Scientist: The target is a NUDIX domain-containing protein from Bacillaceae.

Target sequence: MYVICVQNGKLIVINKNVGRYINRYDLPRVSLEDRESLAVALKREFLVETGFNVEIIKNIGITEFMLATDWRGLTDVHHVAVFYLVKQISGGLIVPEQFEGQDSLGAVWVSEKEISSGKASPLVLKAFEWIKTNGLGLEGNYYSKWKVVKSEKE

Starting minibinder: QRPYRNPRLLVLDGGLYIVYAEDLDGNPLPPVILQMKHPPDDFTPAEEEEFFRRMDESLARLAREARRQ

In silico complex, binder last:
Amino acid sequence: MYVICVQNGKLIVINKNVGRYINRYDLPRVSLEDRESLAVALKREFLVETGFNVEIIKNIGITEFMLATDWRGLTDVHHVAVFYLVKQISGGLIVPEQFEGQDSLGAVWVSEKEISSGKASPLVLKAFEWIKTNGLGLEGNYYSKWKVVKSEKE
Amino acid sequence: QRPYRNPRLLVLDGGLYIVYAEDLDGNPLPPVILQMKHPPDDFTPAEEEEFFRRMDESLARLAREARRQ
């Protein structure tokens, strides 16, 4: 599941540090542990990824993404994603420990103007659509290819 | 020399991964269900190898079982 945290028209995103996806903005994501509630998992992982304690405002709903691919024989990846809206109640942005296997450079606030289609996952783009329209469309989430974005720091 | 073709991945929330494929005759195989912690674009190299290993082993087994019937 994914988390939308908005303040003053800016969205919290994660700056990725994975070799294929260097310098890609993604939404904070939450995975459940065994017998863990969604609310507990969300608050736990969001604090780890961002440094924020949050209140869960609502379940926004679901959407889907279809990605045609040629990834080691896979022809398609179909992603069904659930979205939650949160509000920061305390804390501040952290810089996570950098080690081999760490996939995050940390959370940052971004506006839609600060992103480009090559630097943001479809999840981030969908989050900005929700911010503008208060809706998650089920239409038109089809991508023919997903390319790795090169680092801007050289 | 895979005994299956056209594998495709469905990713659901909670880390539920469902792989659909066909045998070499074009008949649908039973879906393979895996659980992974990260979305595919967030796999570490080790997670990527583990996913494809488990996918291939499961699909190949199912394809062989389908031929015995």

Colleague: Every effect comes from comparing predicted complexes, so structures and outcomes alike are computed rather than measured.

Scientist: What does the first step, p.Asn6Gly + p.Glu48Phe + p.Met55Tyr, do to the binder?

Colleague: Computed binding drops sharply, so the starting design remains the parent. On the binder's helix, Glu48 forms salt bridges with target Arg20 and Arg72 and a hydrogen bond with target Trp71, which phenylalanine cannot replace. Binder Asn6 and Met55 only graze the target. Losing the acid is a plausible cause, but the variant cannot be placed reliably, so its contacts are unknown.

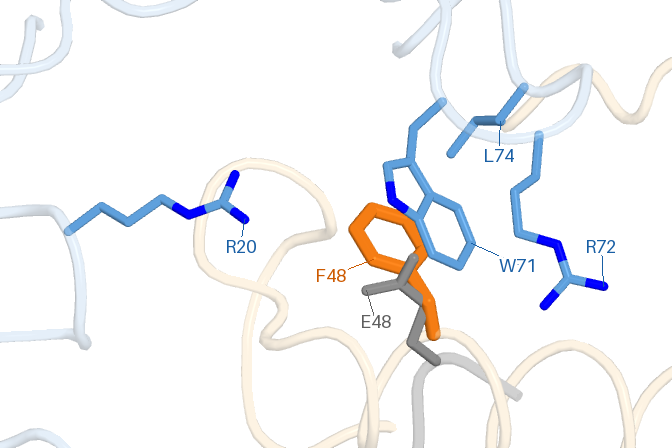
p.Glu48Phe, with the old side chain in gray, the new in orange, and target Arg20, Trp71, Arg72 and Leu74 in blue. Throughout, dashed lines are the polar contacts of just the one model drawn; a bond that most other predictions lack is treated as absent in the text.

Scientist: And p.Arg2Tyr + p.Pro7Lys, in the N-terminal loop?

Colleague: The modelled interaction is essentially unchanged, and the parent stays. Like the proline, binder Lys7 lies against target Gly73 and Leu74 and pairs its backbone with Thr75. It adds a hydrogen bond to the target's Arg72 backbone, while binder Tyr2 gives up the arginine's faint contacts.

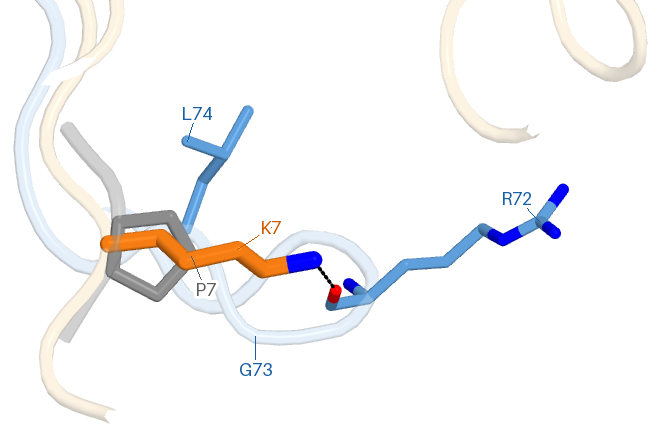
p.Pro7Lys beside target Arg72, Gly73 and Leu74.

Scientist: What about p.His38Asn + p.Asp41Asn, in the loop before the helix?

Colleague: Computed binding goes up, making this the new parent. Both old residues hardly reach the target. Now binder Asn38 hydrogen-bonds to target Arg29, and binder Asn41 rests on target Tyr21 and bonds to Asp26. A neutral amide probably suits that acidic neighbour better than another acid, though either mutation could supply the gain.

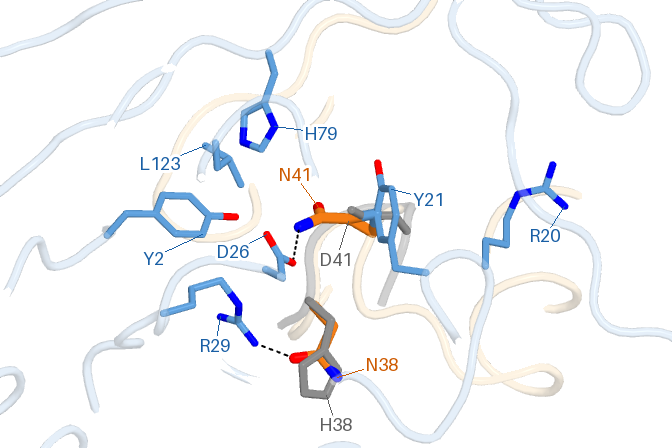
p.His38Asn + p.Asp41Asn among target Tyr21, Asp26 and Arg29.

Scientist: How does p.Leu9Ile + p.Asn41Pro fare?

Colleague: It weakens the modelled interaction and is dropped. In the binder's first strand, Ile9 keeps leucine's packing on target Leu74 and Val77 and its backbone pairing. Binder Pro41 leaves target Tyr21 and Asp26 for Trp146, and binder Asp42 loses its salt bridge to target Arg29. Proline cannot donate hydrogen bonds and may reshape the loop.

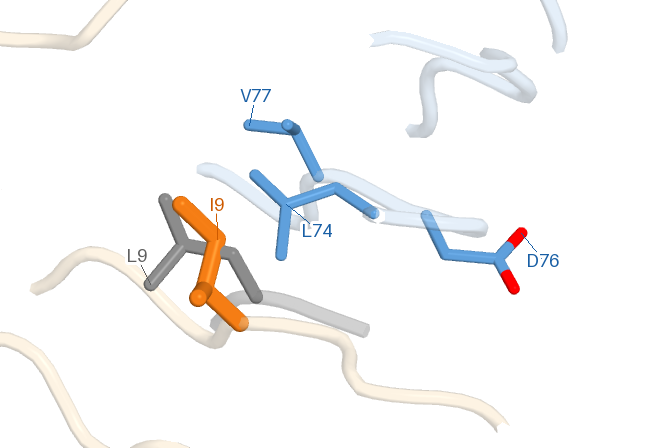
p.Leu9Ile with target Leu74, Asp76 and Val77.

Scientist: What happens with p.Arg8Lys + p.Asn41Asp?

Colleague: Computed binding falls steeply, so the parent stays. Two salt bridges appear, from binder Lys8 on the strand to target Asp76 and from binder Asp41 to target Arg24. However, the asparagine's contacts with target Tyr21 and Asp26 vanish. New charge pairs apparently need not repay what they displace.

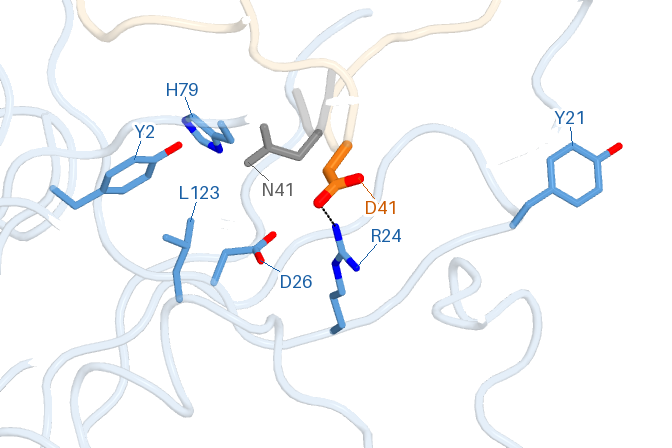
p.Asn41Asp near target Tyr21, Arg24 and Asp26.

Scientist: And p.Leu12Met + p.Glu49Phe?

Colleague: Computed binding holds level, and neither is kept. Binder Met12 covers target Val80 as leucine does. On the helix, Phe49 loses glutamate's salt bridge to target Arg72, while binder Asp13 gains hydrogen bonds to target His79 and Val80. That bridge may be dispensable, or its loss may be offset.

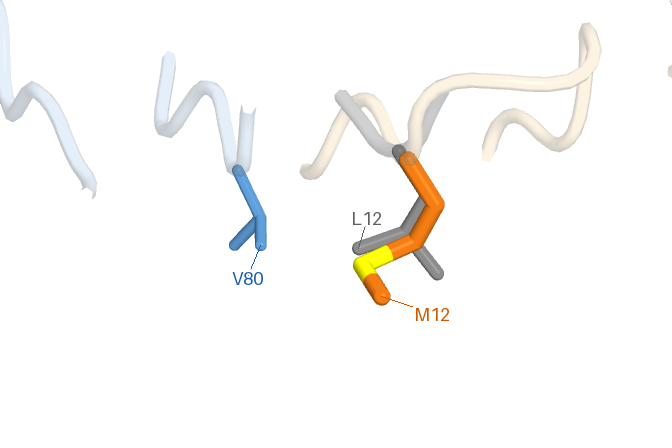
p.Leu12Met next to target Val80.

Scientist: What comes of p.Arg8Phe + p.Val11Gln + p.Asn38Gln?

Colleague: A weaker modelled interaction, so the parent stands. Binder Phe8 still leans on target Asp76, and Gln11 keeps the strand pairing while adding hydrogen bonds to target Arg20 and His79. Binder Gln38, one carbon longer than asparagine, loses the bond to target Arg29. The step does not separate their effects.

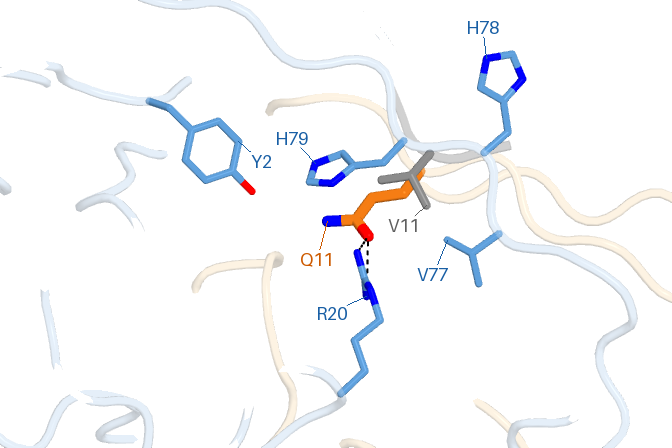
p.Val11Gln with target Arg20, His78 and His79.

Scientist: How about p.Val11Ser + p.Asn38Gln + p.Phe43Ser?

Colleague: Computed binding goes down, and these are discarded. Binder Ser11 preserves valine's contacts, but the loop loosens: Gln38 only brushes target Arg29, Ser43 lacks the ring that lay on target Trp71, and Asn41 lets go of target Tyr21 and Asp26. Those losses together may explain the decline.

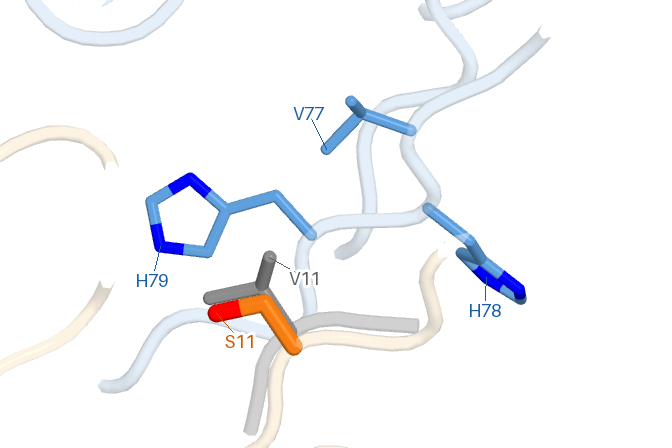
p.Val11Ser beside target Val77, His78 and His79.

Scientist: What does p.Asp42Glu + p.Phe51Leu do?

Colleague: The modelled interaction gets weaker, leaving the parent in place. Binder Glu42 keeps the salt bridges to target Lys16 and Arg29 and no longer crowds the target's acidic Asp26 and Asp103, which looks helpful. But on the helix, the smaller Leu51 loses phenylalanine's packing against target Leu74, and binder Asn41 slips off target Tyr21. Lost packing may outweigh the electrostatic relief.

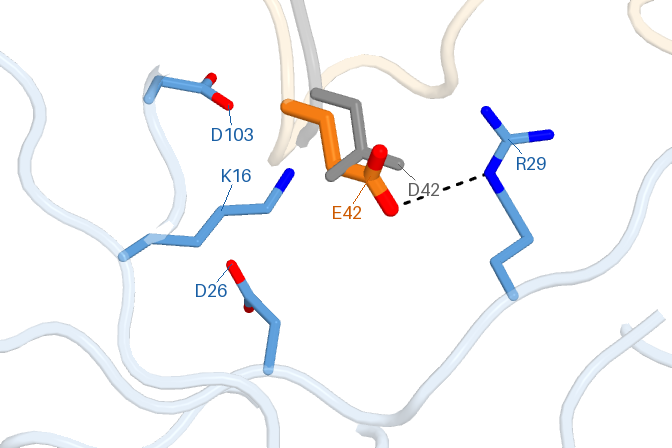
p.Asp42Glu among target Lys16, Asp26, Arg29 and Asp103.

Scientist: And p.Leu9Phe + p.Lys37Trp?

Colleague: Computed binding plunges, and the parent stays. Binder Leu9 fits against target Leu74 and Val77 within the paired strand, whereas loop residue Lys37 only skims target Arg29 and Ser31. Either aromatic replacement might be too bulky, but the prediction settles on no trustworthy arrangement that could show this.

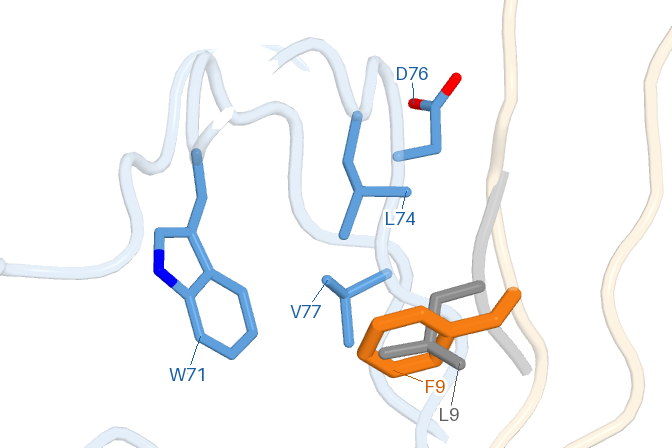
p.Leu9Phe with target Trp71, Leu74, Asp76 and Val77.

Scientist: What is the effect of p.Leu10Val + p.Tyr17His?

Colleague: The modelled interaction gets stronger, and both pass into the parent. The contacts do not explain why. Binder Val10 touches target His78 less than leucine does, and position 17, on the second strand, makes no lasting target contact before or after. Valine's preference for strands could contribute.

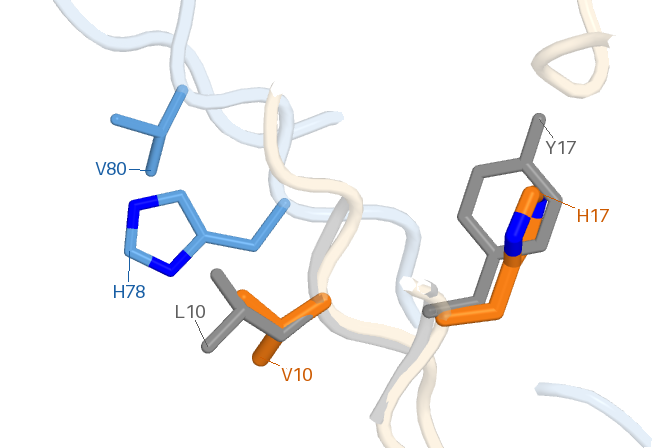
p.Leu10Val + p.Tyr17His with target His78 and Val80.

Scientist: How does p.Arg8Ala + p.Val11Arg + p.Thr44His compare?

Colleague: Computed binding is far lower, so none is kept. Binder Ala8 loses most of its contact with target Asp76. Binder Arg11 hydrogen-bonds to target His79 but brings positive charge near target Arg29, probably a repulsion. In the loop, His44 gains packing on target Val18 and Asp103, while Asn41 loses its bonds to target Tyr2 and Asp26.

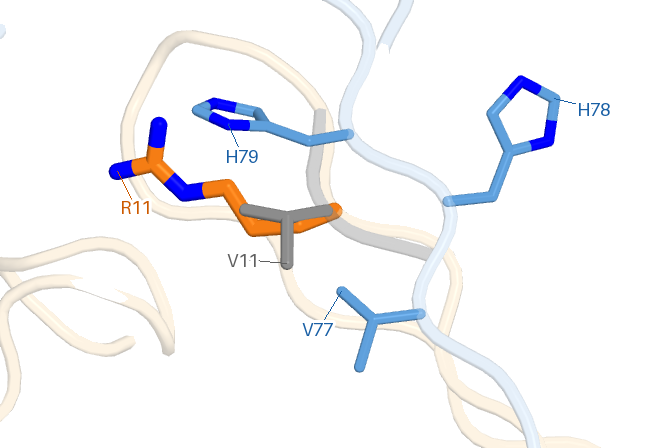
p.Val11Arg alongside target Val77, His78 and His79.

Scientist: What about p.Arg8Lys + p.Val10Ser + p.Phe52Trp?

Colleague: This step lowers computed binding, and the parent holds. Binder Lys8 adds a salt bridge to target Asp76, Ser10 adds a hydrogen bond to target His78, and helix residue Trp52 covers target Trp71, Arg72 and Leu74 as phenylalanine does. Nothing in these contacts accounts for the decline.

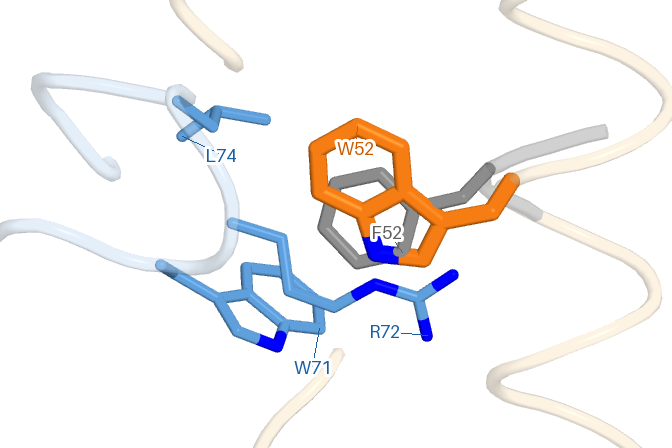
p.Phe52Trp against target Trp71, Arg72 and Leu74.

Scientist: And p.Pro7Ile + p.Val10Leu + p.Asn41Asp?

Colleague: The modelled interaction becomes much weaker, so all are dropped. Binder Ile7 adds a backbone bond to target Gly73, and Leu10 packs against target His78. Yet Asp41 trades the contacts with target Tyr2, Tyr21 and Asp26 for a backbone bond to Arg24. The binder shifts, and its Leu9 leaves target Leu74. Aspartate at 41 again accompanies a large loss, suggesting that the charge is unwelcome there.

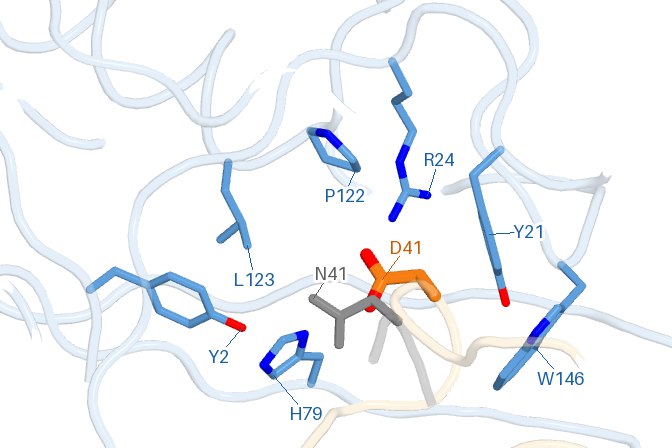
p.Asn41Asp near target Tyr2, Tyr21 and Arg24.

Scientist: What follows from p.Pro7Ile + p.Pro39Glu?

Colleague: A large fall in computed binding, with the parent retained. Binder Pro7 sits on target Gly73 and Leu74, and Pro39 on target Arg29. Glutamate might seem a natural partner for that arginine, but the variant has no dependable placement. Removing two prolines may leave the loops too flexible.

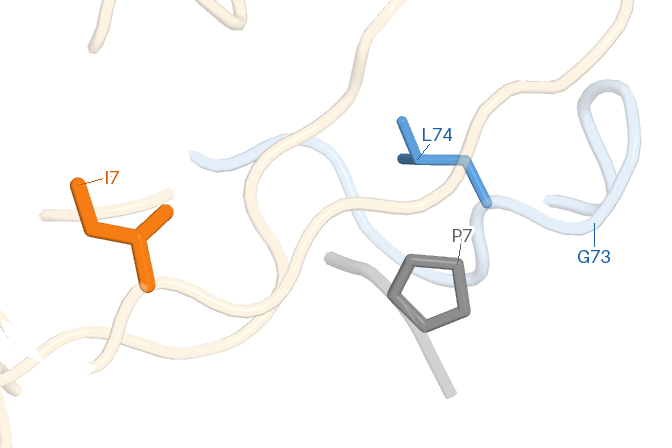
p.Pro7Ile laid onto the parent's pose, with target Gly73 and Leu74.

Scientist: How does p.Val11Tyr + p.Lys37Asn + p.Asn38Lys fare?

Colleague: Computed binding rises, and this becomes the parent. Binder Tyr11 keeps the strand pairing and the packing on target His79, while Asn37 gains a hydrogen bond to the backbone of target Leu32. Binder Asp13 also picks up contacts with target Tyr2, His79 and Val80. These gains seem to outweigh placing Lys38 near the like charge of target Arg29 and losing Asn41's bonds to target Tyr2 and Asp26. No single mutation can take the credit.

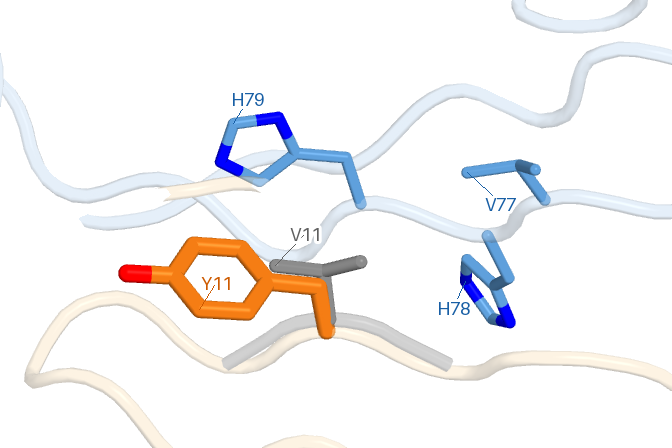
p.Val11Tyr beside target Val77, His78 and His79.

Scientist: What does p.Glu48Lys + p.Phe52Tyr do on the helix?

Colleague: It greatly weakens the modelled interaction and is discarded. Binder Lys48 still lies on target Trp71 but loses the hydrogen bond to it and the salt bridge to target Arg72. Binder Tyr52 retains only target Arg72, leaving Trp71 and Leu74. Both reversing a charge beside arginine and adding a hydroxyl to a nonpolar contact could hurt.

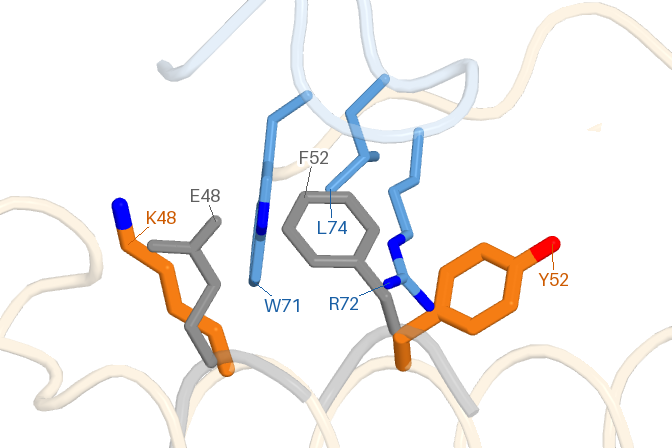
p.Glu48Lys + p.Phe52Tyr with target Trp71, Arg72 and Leu74.

Scientist: And p.Glu48Phe + p.Glu49Val?

Colleague: Computed binding goes down a long way, so the parent stays. Both helix salt bridges to target Arg72 disappear, although binder Phe48 still meets target Trp71. Binder Pro7 also loses its backbone pairing with target Thr75. Since an earlier step tolerates losing Glu49, Glu48 looks the more important acid, though it never changes alone.

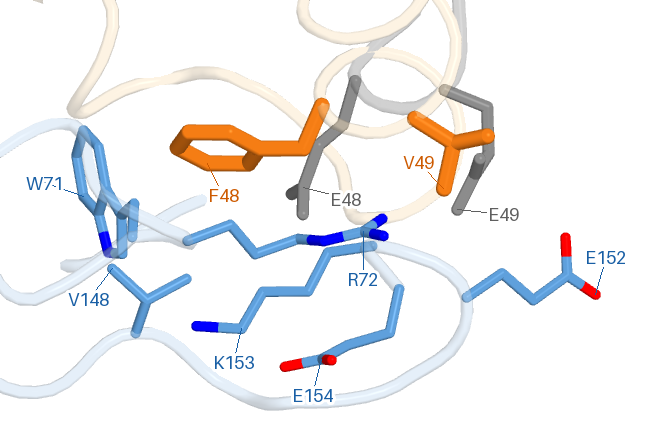
p.Glu48Phe + p.Glu49Val with target Trp71, Arg72 and Lys153.

Scientist: What about p.Pro39Gly + p.Pro40Ile?

Colleague: The modelled interaction weakens, and neither is carried forward. Binder Gly39 loses proline's contact with target Arg29. Binder Ile40 still reaches target Trp71, but binder Phe43 no longer does. The prolines probably help hold this loop in shape.

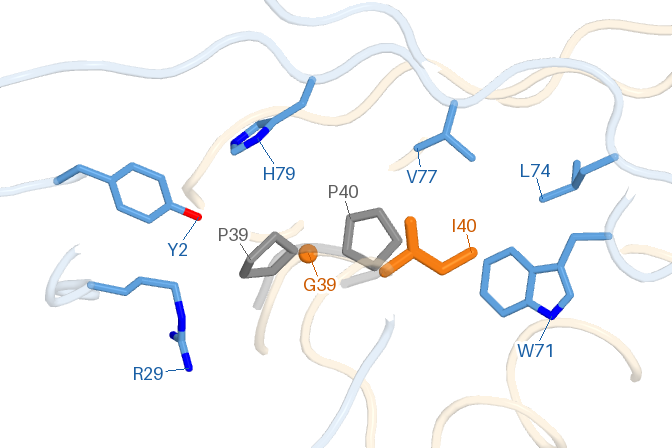
p.Pro39Gly + p.Pro40Ile near target Arg29, Trp71, Val77 and His79.

Scientist: Which design is best overall?

Colleague: The one carrying p.Leu10Val + p.Val11Tyr + p.Tyr17His + p.Lys37Asn + p.His38Lys + p.Asp41Asn. Its computed binding is far above that of the start, and its interface is predicted with confidence.

Final sequence: QRPYRNPRLVYLDGGLHIVYAEDLDGNPLPPVILQMNKPPNDFTPAEEEEFFRRMDESLARLAREARRQ

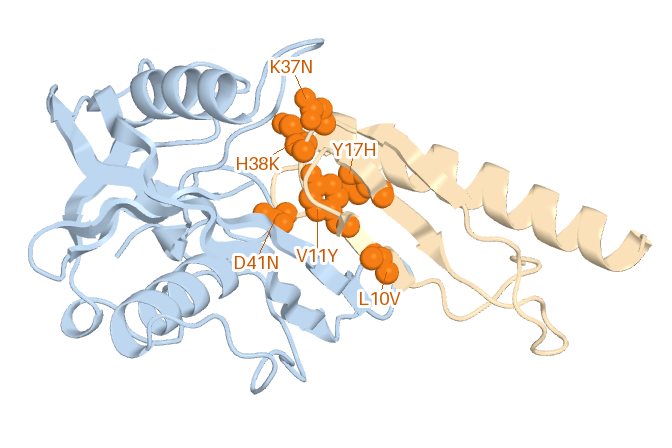
The whole final complex, with the target pale blue, the binder pale orange, and side chains that differ from the start as orange spheres.

Scientist: So what does this target want from a binder?

Colleague: The predictions favor a strand whose backbone pairs with target Asp76, His78 and Val80, flanked by binder Pro7 and the hydrogen-bonding Asp13. Along it they favor uncharged packing side chains: Leu9, Val10, Tyr11, and leucine or methionine at 12.

In the binder's loop, they favor neutral amides at 37 and 41, prolines at 39 and 40, an acid at 42 facing target Lys16 and Arg29, and Phe43 against target Trp71. On the helix, they favor Glu48 bonding to target Trp71 and Arg72, with Phe52 and Met55 covering target Leu74.

They disfavor designs with aspartate or proline at binder position 41, arginine at 11, no acid at 48, or large aromatics at both 9 and 37. These preferences are inferred from combined mutations, and extra hydrogen bonds or salt bridges are no guarantee of higher computed binding.